# Editing a minibinder against a DUF1364 protein

The target is a DUF1364 domain-containing protein from Pseudomonadota.

Target sequence: MTDLRKLARGQPCQLRLPGICNHDNETTVLAHVKAGWCGSSKPPDICGIWMCSNCHDVFDGRRYSEYSRTELDAEALRALTQQLVWYVRHGVVRW

Starting binder: MSKKELLEFVSKYFLKLADEALDELEKKSGSDEEDELFKEMVKFMIKLAKDIVKRYIKESGDKGISEKKVIKFMKRVFKDMIEGLIEALKS

Predicted complex (target, then binder):
Amino acid sequence: MTDLRKLARGQPCQLRLPGICNHDNETTVLAHVKAGWCGSSKPPDICGIWMCSNCHDVFDGRRYSEYSRTELDAEALRALTQQLVWYVRHGVVRW
Amino acid sequence: MSKKELLEFVSKYFLKLADEALDELEKKSGSDEEDELFKEMVKFMIKLAKDIVKRYIKESGDKGISEKKVIKFMKRVFKDMIEGLIEALKS
């Protein structure tokens, strides 16, 4: 079973929020997108996004930005589609 | 058709298509772990897209965001998702 949290180490930030992203791959973690339908449950790791520390703080609401929650989730969707492409190309997922 | 009426029509149609796609995905069982992971990601992506669209439409009414801006936002959301899915399937 692939350890997706370990796989995220050193990866470029996929969220890449302009003016916020530090572009420091050393800070990258697998960040989870908490959606309204998830309730208190965490989504599975396969639905996580590689985020640098700055983007992660903004996305989780620990740091202020001008982005709305809805806009942040739209950027997360964009990032997740690129995660899917990467995972297919590297054999993590297949269809 | 007014811009408001067009937004309502497009929004209803896209939400209906998302529901149908989720239903089709639920019918398919993956043959192994990698197929199930792909399915899980795509299901999450479709659900997230639905949630984003519903919230943005509600917020646009509350905040007075123009219908033109709402349509542009929705187009970007679906474009990004569809292009990513197509690229993934080419792999």

All structures and changes in binding here are computed predictions, not measurements.

1. Q: Binder Met45, on helix 2, rests against target Leu77, Leu80, Thr81 and Leu84, while Gly84 on helix 3 skims target Thr81 and Val85. What does M45S/G84Y do? A: It ranks far worse than the starting design, which remains the parent sequence. Ser45 only grazes the target, and Tyr84 meets Thr81. A large ring replacing glycine may crowd the interface, though neither edit is isolated.

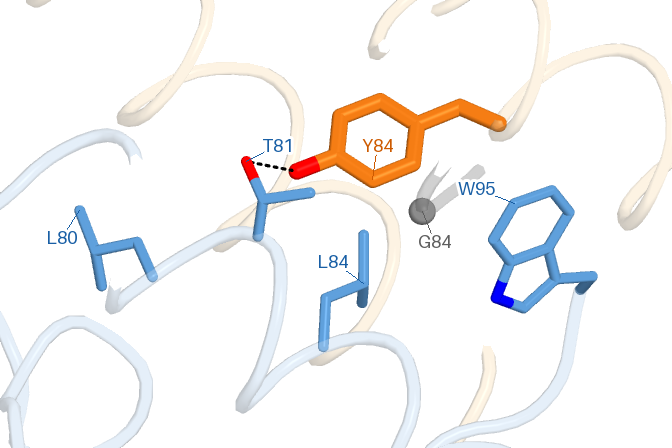
G84Y near target Leu80, Thr81 and Leu84, with the old binder laid onto the new pose (old side chain gray, new orange, target blue). These views use one predicted model apiece and draw its polar contacts as dashes; the discussion ignores those that don't recur across predictions.

2. Q: On binder helix 2, Glu33 brushes target Met1, Glu40 skims target Pro44, Ile46 and Cys47, Asp51 touches target Trp37, and Glu59 hydrogen-bonds to target Thr70. How does E33Q/E40G/D51A/E59K fare? A: Far worse. Gln33 gains contact with Met1 and Ala51 keeps Trp37, but Thr70 loses its hydrogen bonds from binder positions 55 and 59. That loss may contribute, as may a helix-loosening glycine.

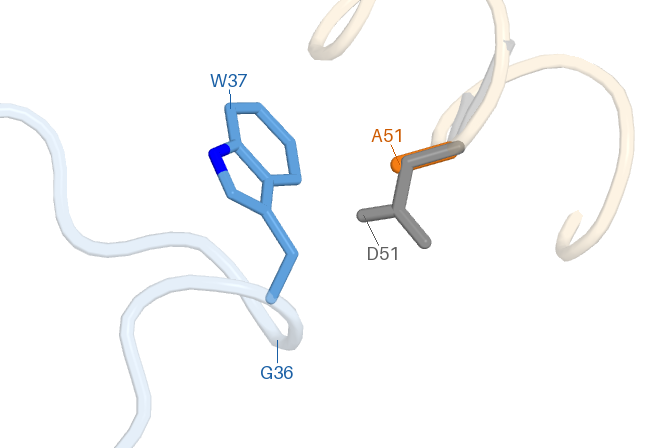
D51A beside target Gly36 and Trp37.

3. Q: Binder Phe44 sits among target Val33, Trp37, Pro43, Cys47 and Leu80, and binder Arg76 forms a salt bridge with target Glu75. What about F44W/R76Y? A: This variant ranks worse. Trp44 loses Val33 and Leu80, while Tyr76 trades the salt bridge for a hydrogen bond. The larger ring at 44 may fit poorly, or the charge pair may be missed.

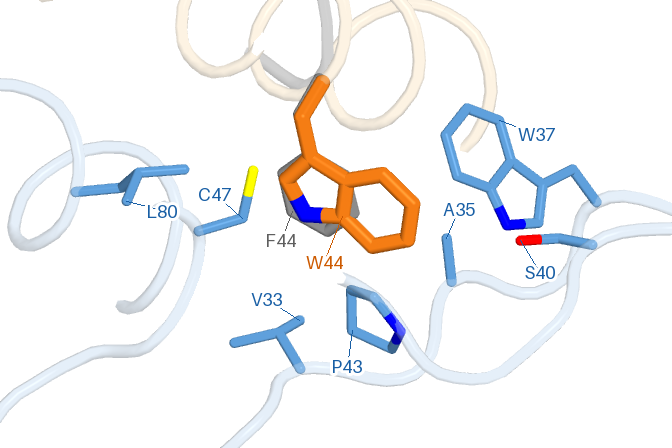
F44W among target Val33, Trp37, Pro43, Cys47 and Leu80.

4. Q: Binder Phe38 nestles among target Leu84, Val88, Val93, Arg94 and Trp95. Binder Glu40 and Ala49 graze target Ile46 and Leu77 respectively, and binder Phe73 meets target Ala74. Where does F38L/E40P/A49M/F73M land? A: It ranks worse. Met49 reaches Leu77, but Met73 has no steady partner, Leu38 keeps only Val93 and Trp95, and binder Glu34 loses its backbone hydrogen bond to Arg94. An underfilled pocket and a proline-strained helix are plausible causes.

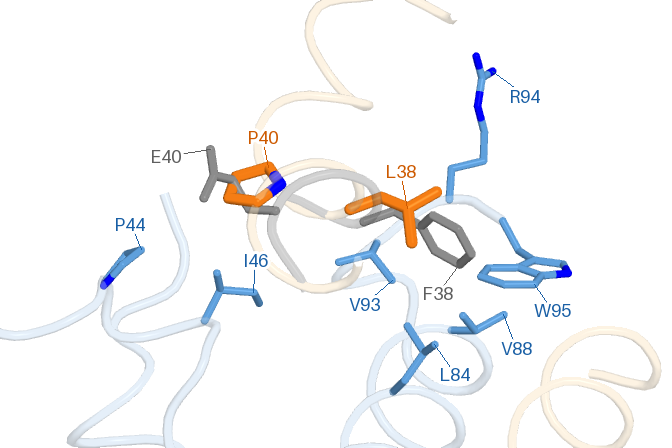
F38L/E40P with target Pro44, Ile46, Leu84, Val93 and Trp95.

5. Q: Binder Leu37 lies against target Ile46 and Val93, and binder Tyr56 against target Thr70. What follows from L37F/Y56R? A: The ranking is about the same, and the parent sequence stays. Phe37 adds target Val92 and Arg56 pairs with target Glu71, but binder Phe38 loses target Val88 and Arg94. Gains and losses may cancel.

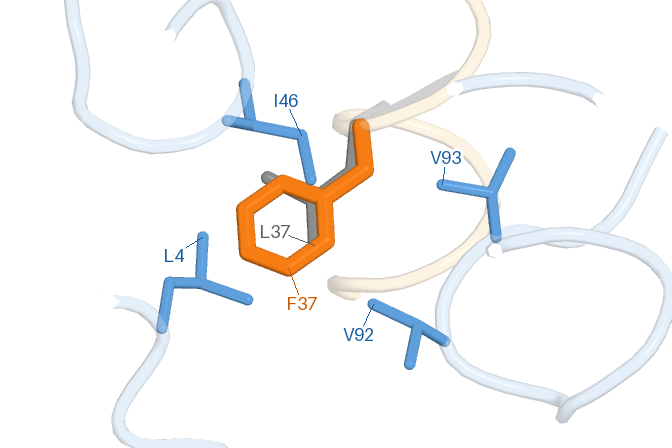
L37F near target Ile46, Val92 and Val93.

6. Q: Binder Met45 and Leu48 both lean on target Leu77, with Leu48 also reaching target Val33 and Trp37. Binder Glu40 and Val42 lightly brush target Ile46 and Leu84 respectively. How does E40I/V42L/M45F/L48Y compare? A: It ranks far worse. Ile40 settles against Ile46, and Tyr48 spreads widely, hydrogen-bonding to target Asp73, though Phe45 loses Leu84. The contacts do not explain so large a drop; perhaps two new rings crowd the central interface.

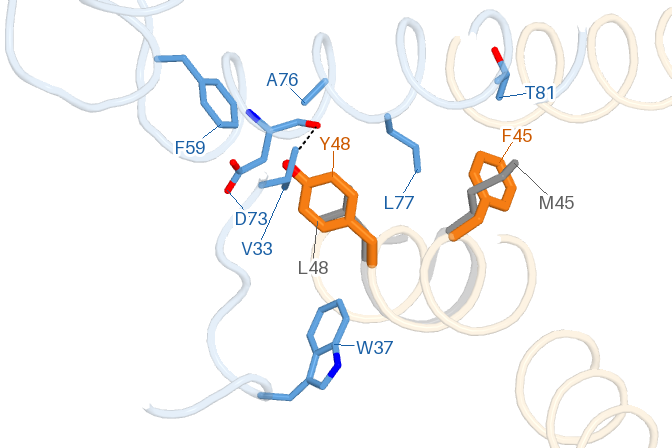
M45F/L48Y facing target Trp37, Asp73, Leu77 and Thr81.

7. Q: On binder helix 3, Phe73 touches target Ala74, and Ala88 tucks against target Leu84 and Val85. What comes of F73H/A88G? A: A worse ranking. His73 shifts to target Glu71, and Gly88 keeps only faint contact. Both edits remove nonpolar surface, and glycine may also weaken the helix.

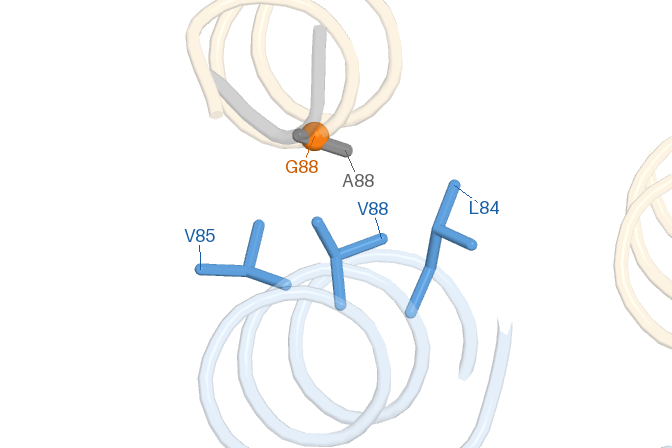
A88G beside target Leu84, Val85 and Val88.

8. Q: Binder Asp35 on helix 2 forms a salt bridge with target Arg94, and Asp80 on helix 3 lies against target Arg78. What does D35S/D80N do? A: It ranks better and becomes the parent sequence. Ser35 scarcely reaches Arg94, while Asn80 keeps Arg78. Elsewhere, binder Glu34 gains target Val92, and binder Ser91 hydrogen-bonds to target Arg89. Those additions may help, since the local contacts do not explain why removing acids near arginines is favored.

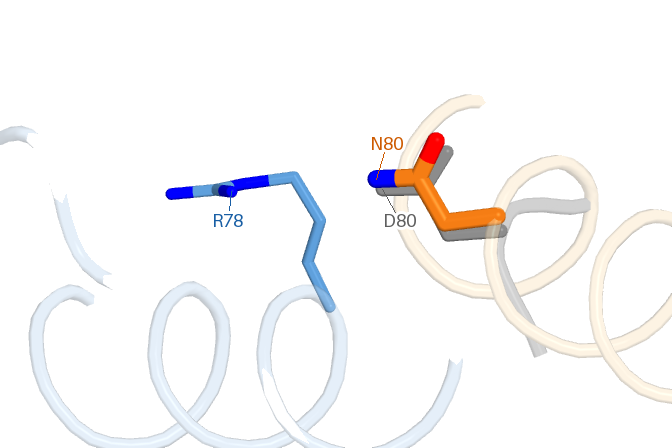
D80N beside target Arg78.

9. Q: Binder Met41 touches target Ile46, Leu80, Leu84 and Tyr87, and binder Phe44 occupies the site around target Val33 and Trp37. Binder Ala49 skims target Leu77, and binder Leu89 meets target Trp95. How does M41S/F44H/A49L/L89M fare? A: This variant ranks better, and all four edits carry forward. His44 hydrogen-bonds to Val33's backbone and touches target Lys34 and Ala35, Leu49 rests on Leu77, and Met89 makes a backbone hydrogen bond to Trp95. Together these may outweigh the packing that Ser41 gives up.

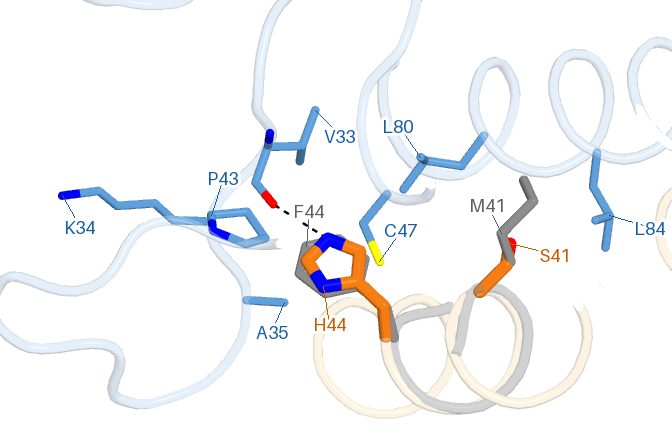
M41S/F44H with target Val33, Lys34, Ala35, Cys47 and Leu84.

10. Q: Binder Lys28 on helix 1 now has no steady partner, while binder Glu34 touches target Val93 and bonds backbone to backbone with target Arg94. What about K28N/E34K? A: It ranks about level and is not kept. Asn28 stays clear of the target; Lys34 retains the backbone bond and adds a hydrogen bond to target Gly91's backbone. The main chain at 34 probably matters more than its charge.

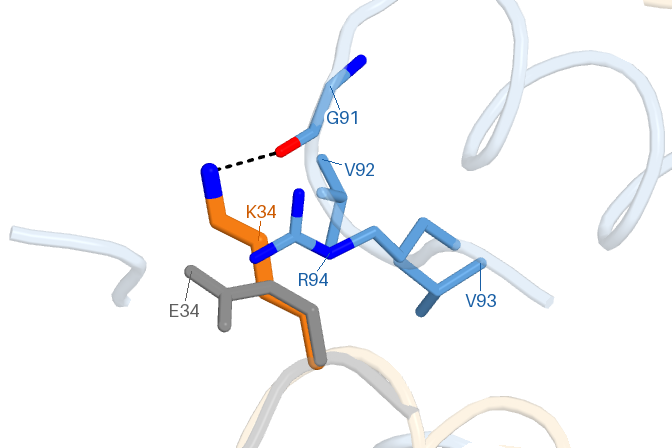
E34K alongside target Gly91, Val92, Val93 and Arg94.

11. Q: Binder Met45 still covers target Leu77, Leu80, Thr81 and Leu84, and binder Lys47 touches target Ala35. Where does M45S/K47R land? A: About even with the parent sequence, which stays. Ser45 makes little contact and Arg47 keeps Ala35. Binder Ser41 and His44 now reach Leu84 and Leu80, perhaps compensating. This tolerance casts suspicion on G84Y in variant 1, although the backgrounds differ.

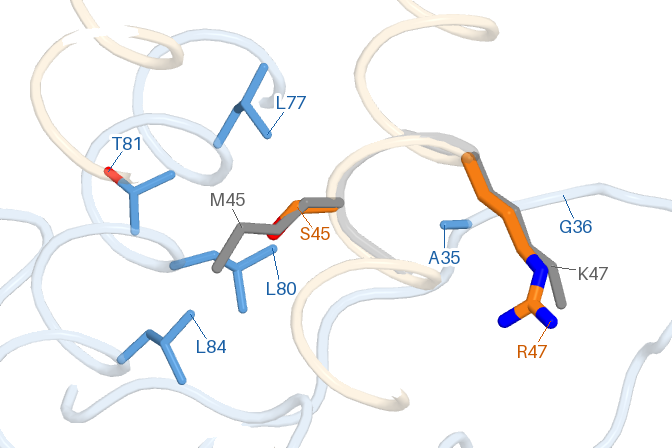
M45S/K47R with target Ala35, Leu77, Leu80 and Leu84.

12. Q: Binder Glu33 touches target Met1, and binder Phe38 fills the pocket between target Leu84 and Trp95. Binder Arg55 pairs with target Asp73, and binder Glu59 hydrogen-bonds to target Thr70. What follows from E33F/F38S/R55L/E59Q? A: The ranking is far worse. The binder cannot be placed reliably, so its new contacts are unknown. Emptying the pocket while removing a salt bridge could undermine both ends of helix 2.

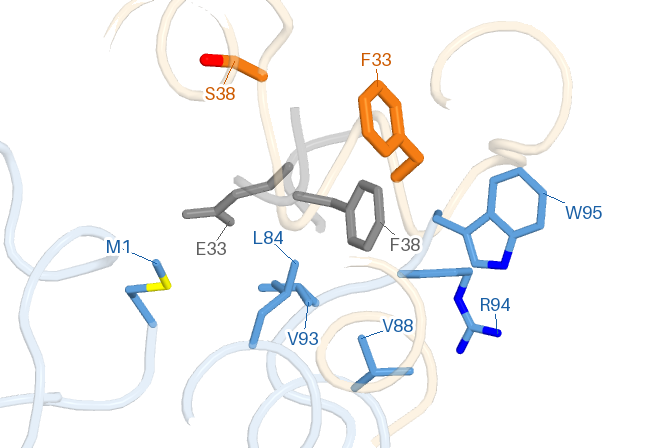
E33F/F38S laid onto the earlier design's pose, near target Met1, Leu84, Val93 and Trp95.

13. Q: Binder Leu25 on helix 1 grazes target Trp95, binder Leu37 and Phe38 share target Val93, and binder Glu59 bonds to target Thr70. How does L25I/L37P/F38R/E59K compare? A: It ranks far worse, with no dependable arrangement of the complex. Proline may distort helix 2, and arginine would bring charge into a largely nonpolar pocket.

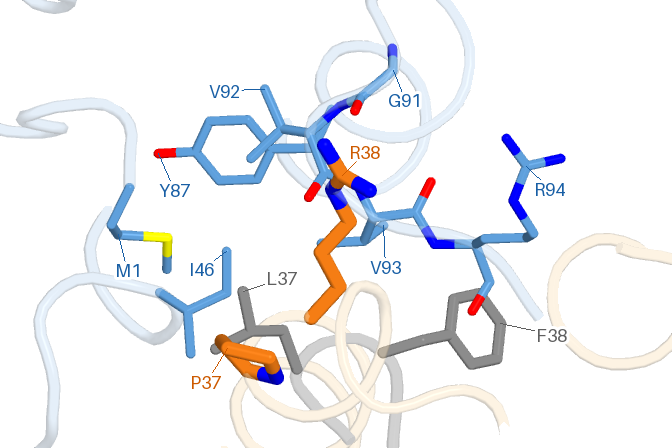
L37P/F38R laid onto the earlier design's pose, near target Ile46, Tyr87, Val93 and Arg94.

14. Q: Binder Phe38 contacts target Leu84, Val88 and the tail ending at Trp95, while binder Glu87 touches target Val85 and pairs with target Arg89. What does F38E/E87Y do? A: This pair ranks far worse, leaving the binder's position uncertain. The lost charge at 87 may matter, but every variant replacing Phe38 has dropped, suggesting that its ring is an anchor.

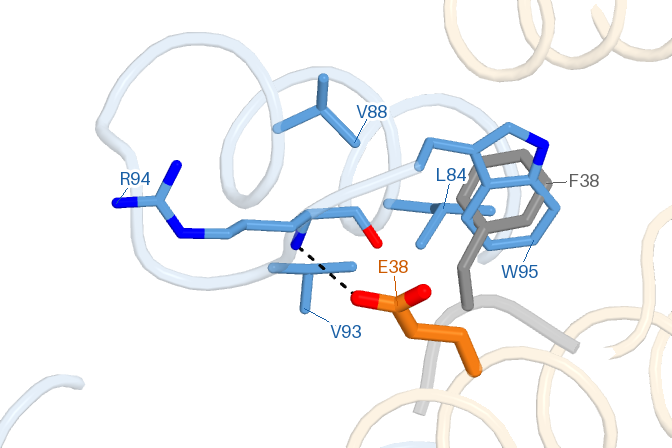
F38E among target Leu84, Val88, Val93, Arg94 and Trp95.

15. Q: Binder His44 hydrogen-bonds to target Val33's backbone and, like binder Lys47, touches target Ala35. What comes of H44E/K47R? A: It ranks worse. Both new side chains meet target Trp37, and the bond to Val33 disappears, as does binder Asp51's bond to target Gly36. Since K47R is tolerated in variant 11, glutamate is the likelier cause, perhaps because its charge sits poorly beside target Cys47 and Leu80.

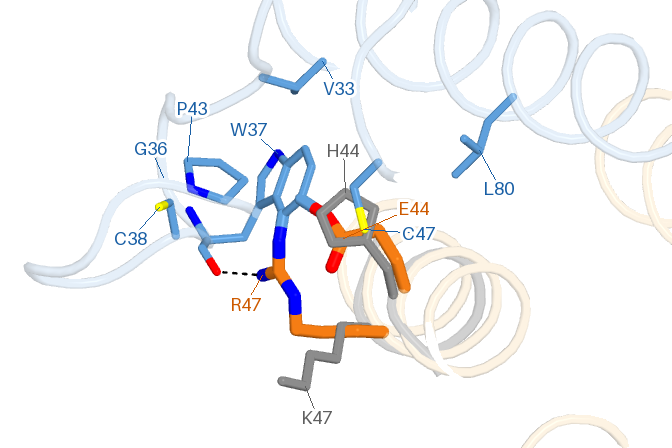
H44E/K47R near target Val33, Gly36, Trp37, Cys47 and Leu80.

16. Q: Binder Leu48 and Ile52 both lie against target Asp73 and Leu77, with Leu48 also reaching target Ala35 and Ala76. How does L48N/I52T fare? A: Far worse than the parent sequence. Asn48 keeps only Ala35, Thr52 makes glancing contacts, and binder Met81 loses Leu77. These polar replacements probably leave the target helix's nonpolar face poorly covered.

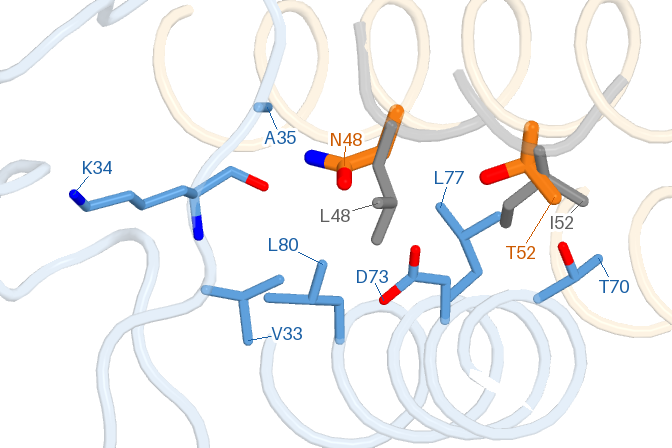
L48N/I52T facing target Ala35, Thr70, Asp73 and Leu77.

The best design overall is variant 9, which carries D35S/M41S/F44H/A49L/D80N/L89M. It ranks better than the start and has a confidently predicted interface.

Final binder: MSKKELLEFVSKYFLKLADEALDELEKKSGSDEESELFKESVKHMIKLLKDIVKRYIKESGDKGISEKKVIKFMKRVFKNMIEGLIEAMKS

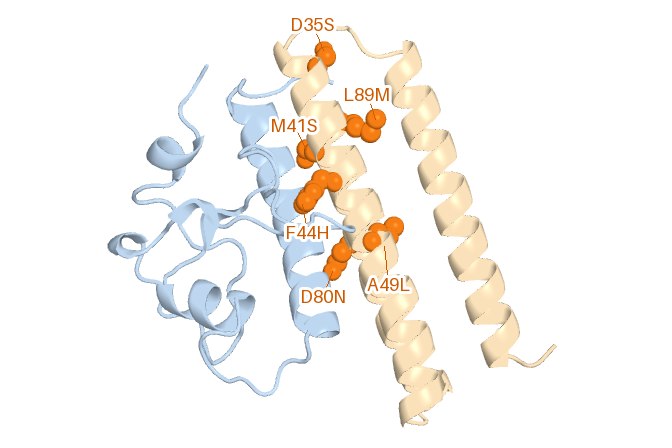
The final complex, with the target pale blue, the binder pale orange and side chains that differ from the start as orange spheres.

The predictions favor a binder whose helix 2 covers two nonpolar areas: Phe38 fills the pocket of target Leu84, Val88, Val93 and Trp95, while aliphatic side chains at 48, 49 and 52 surround target Leu77. Between them, histidine at 44 appears to suit the loop at target Val33. The favored design also keeps salt bridges from binder Arg55, Arg76 and Glu87 to target Asp73, Glu75 and Arg89, a hydrogen bond from binder Glu59 to target Thr70, and neutral polar residues at binder 35 and 80. Binder positions 34, 41 and 45 can accept quite different side chains in some backgrounds.

Because the edits come in groups, each preference is an inference. On that footing, the predictions disfavor smaller or charged residues at binder 38, glutamate at 44, polar residues at 48 and 52, larger rings at 44, 45, 48 or 84, and new prolines or glycines in the contacting helices.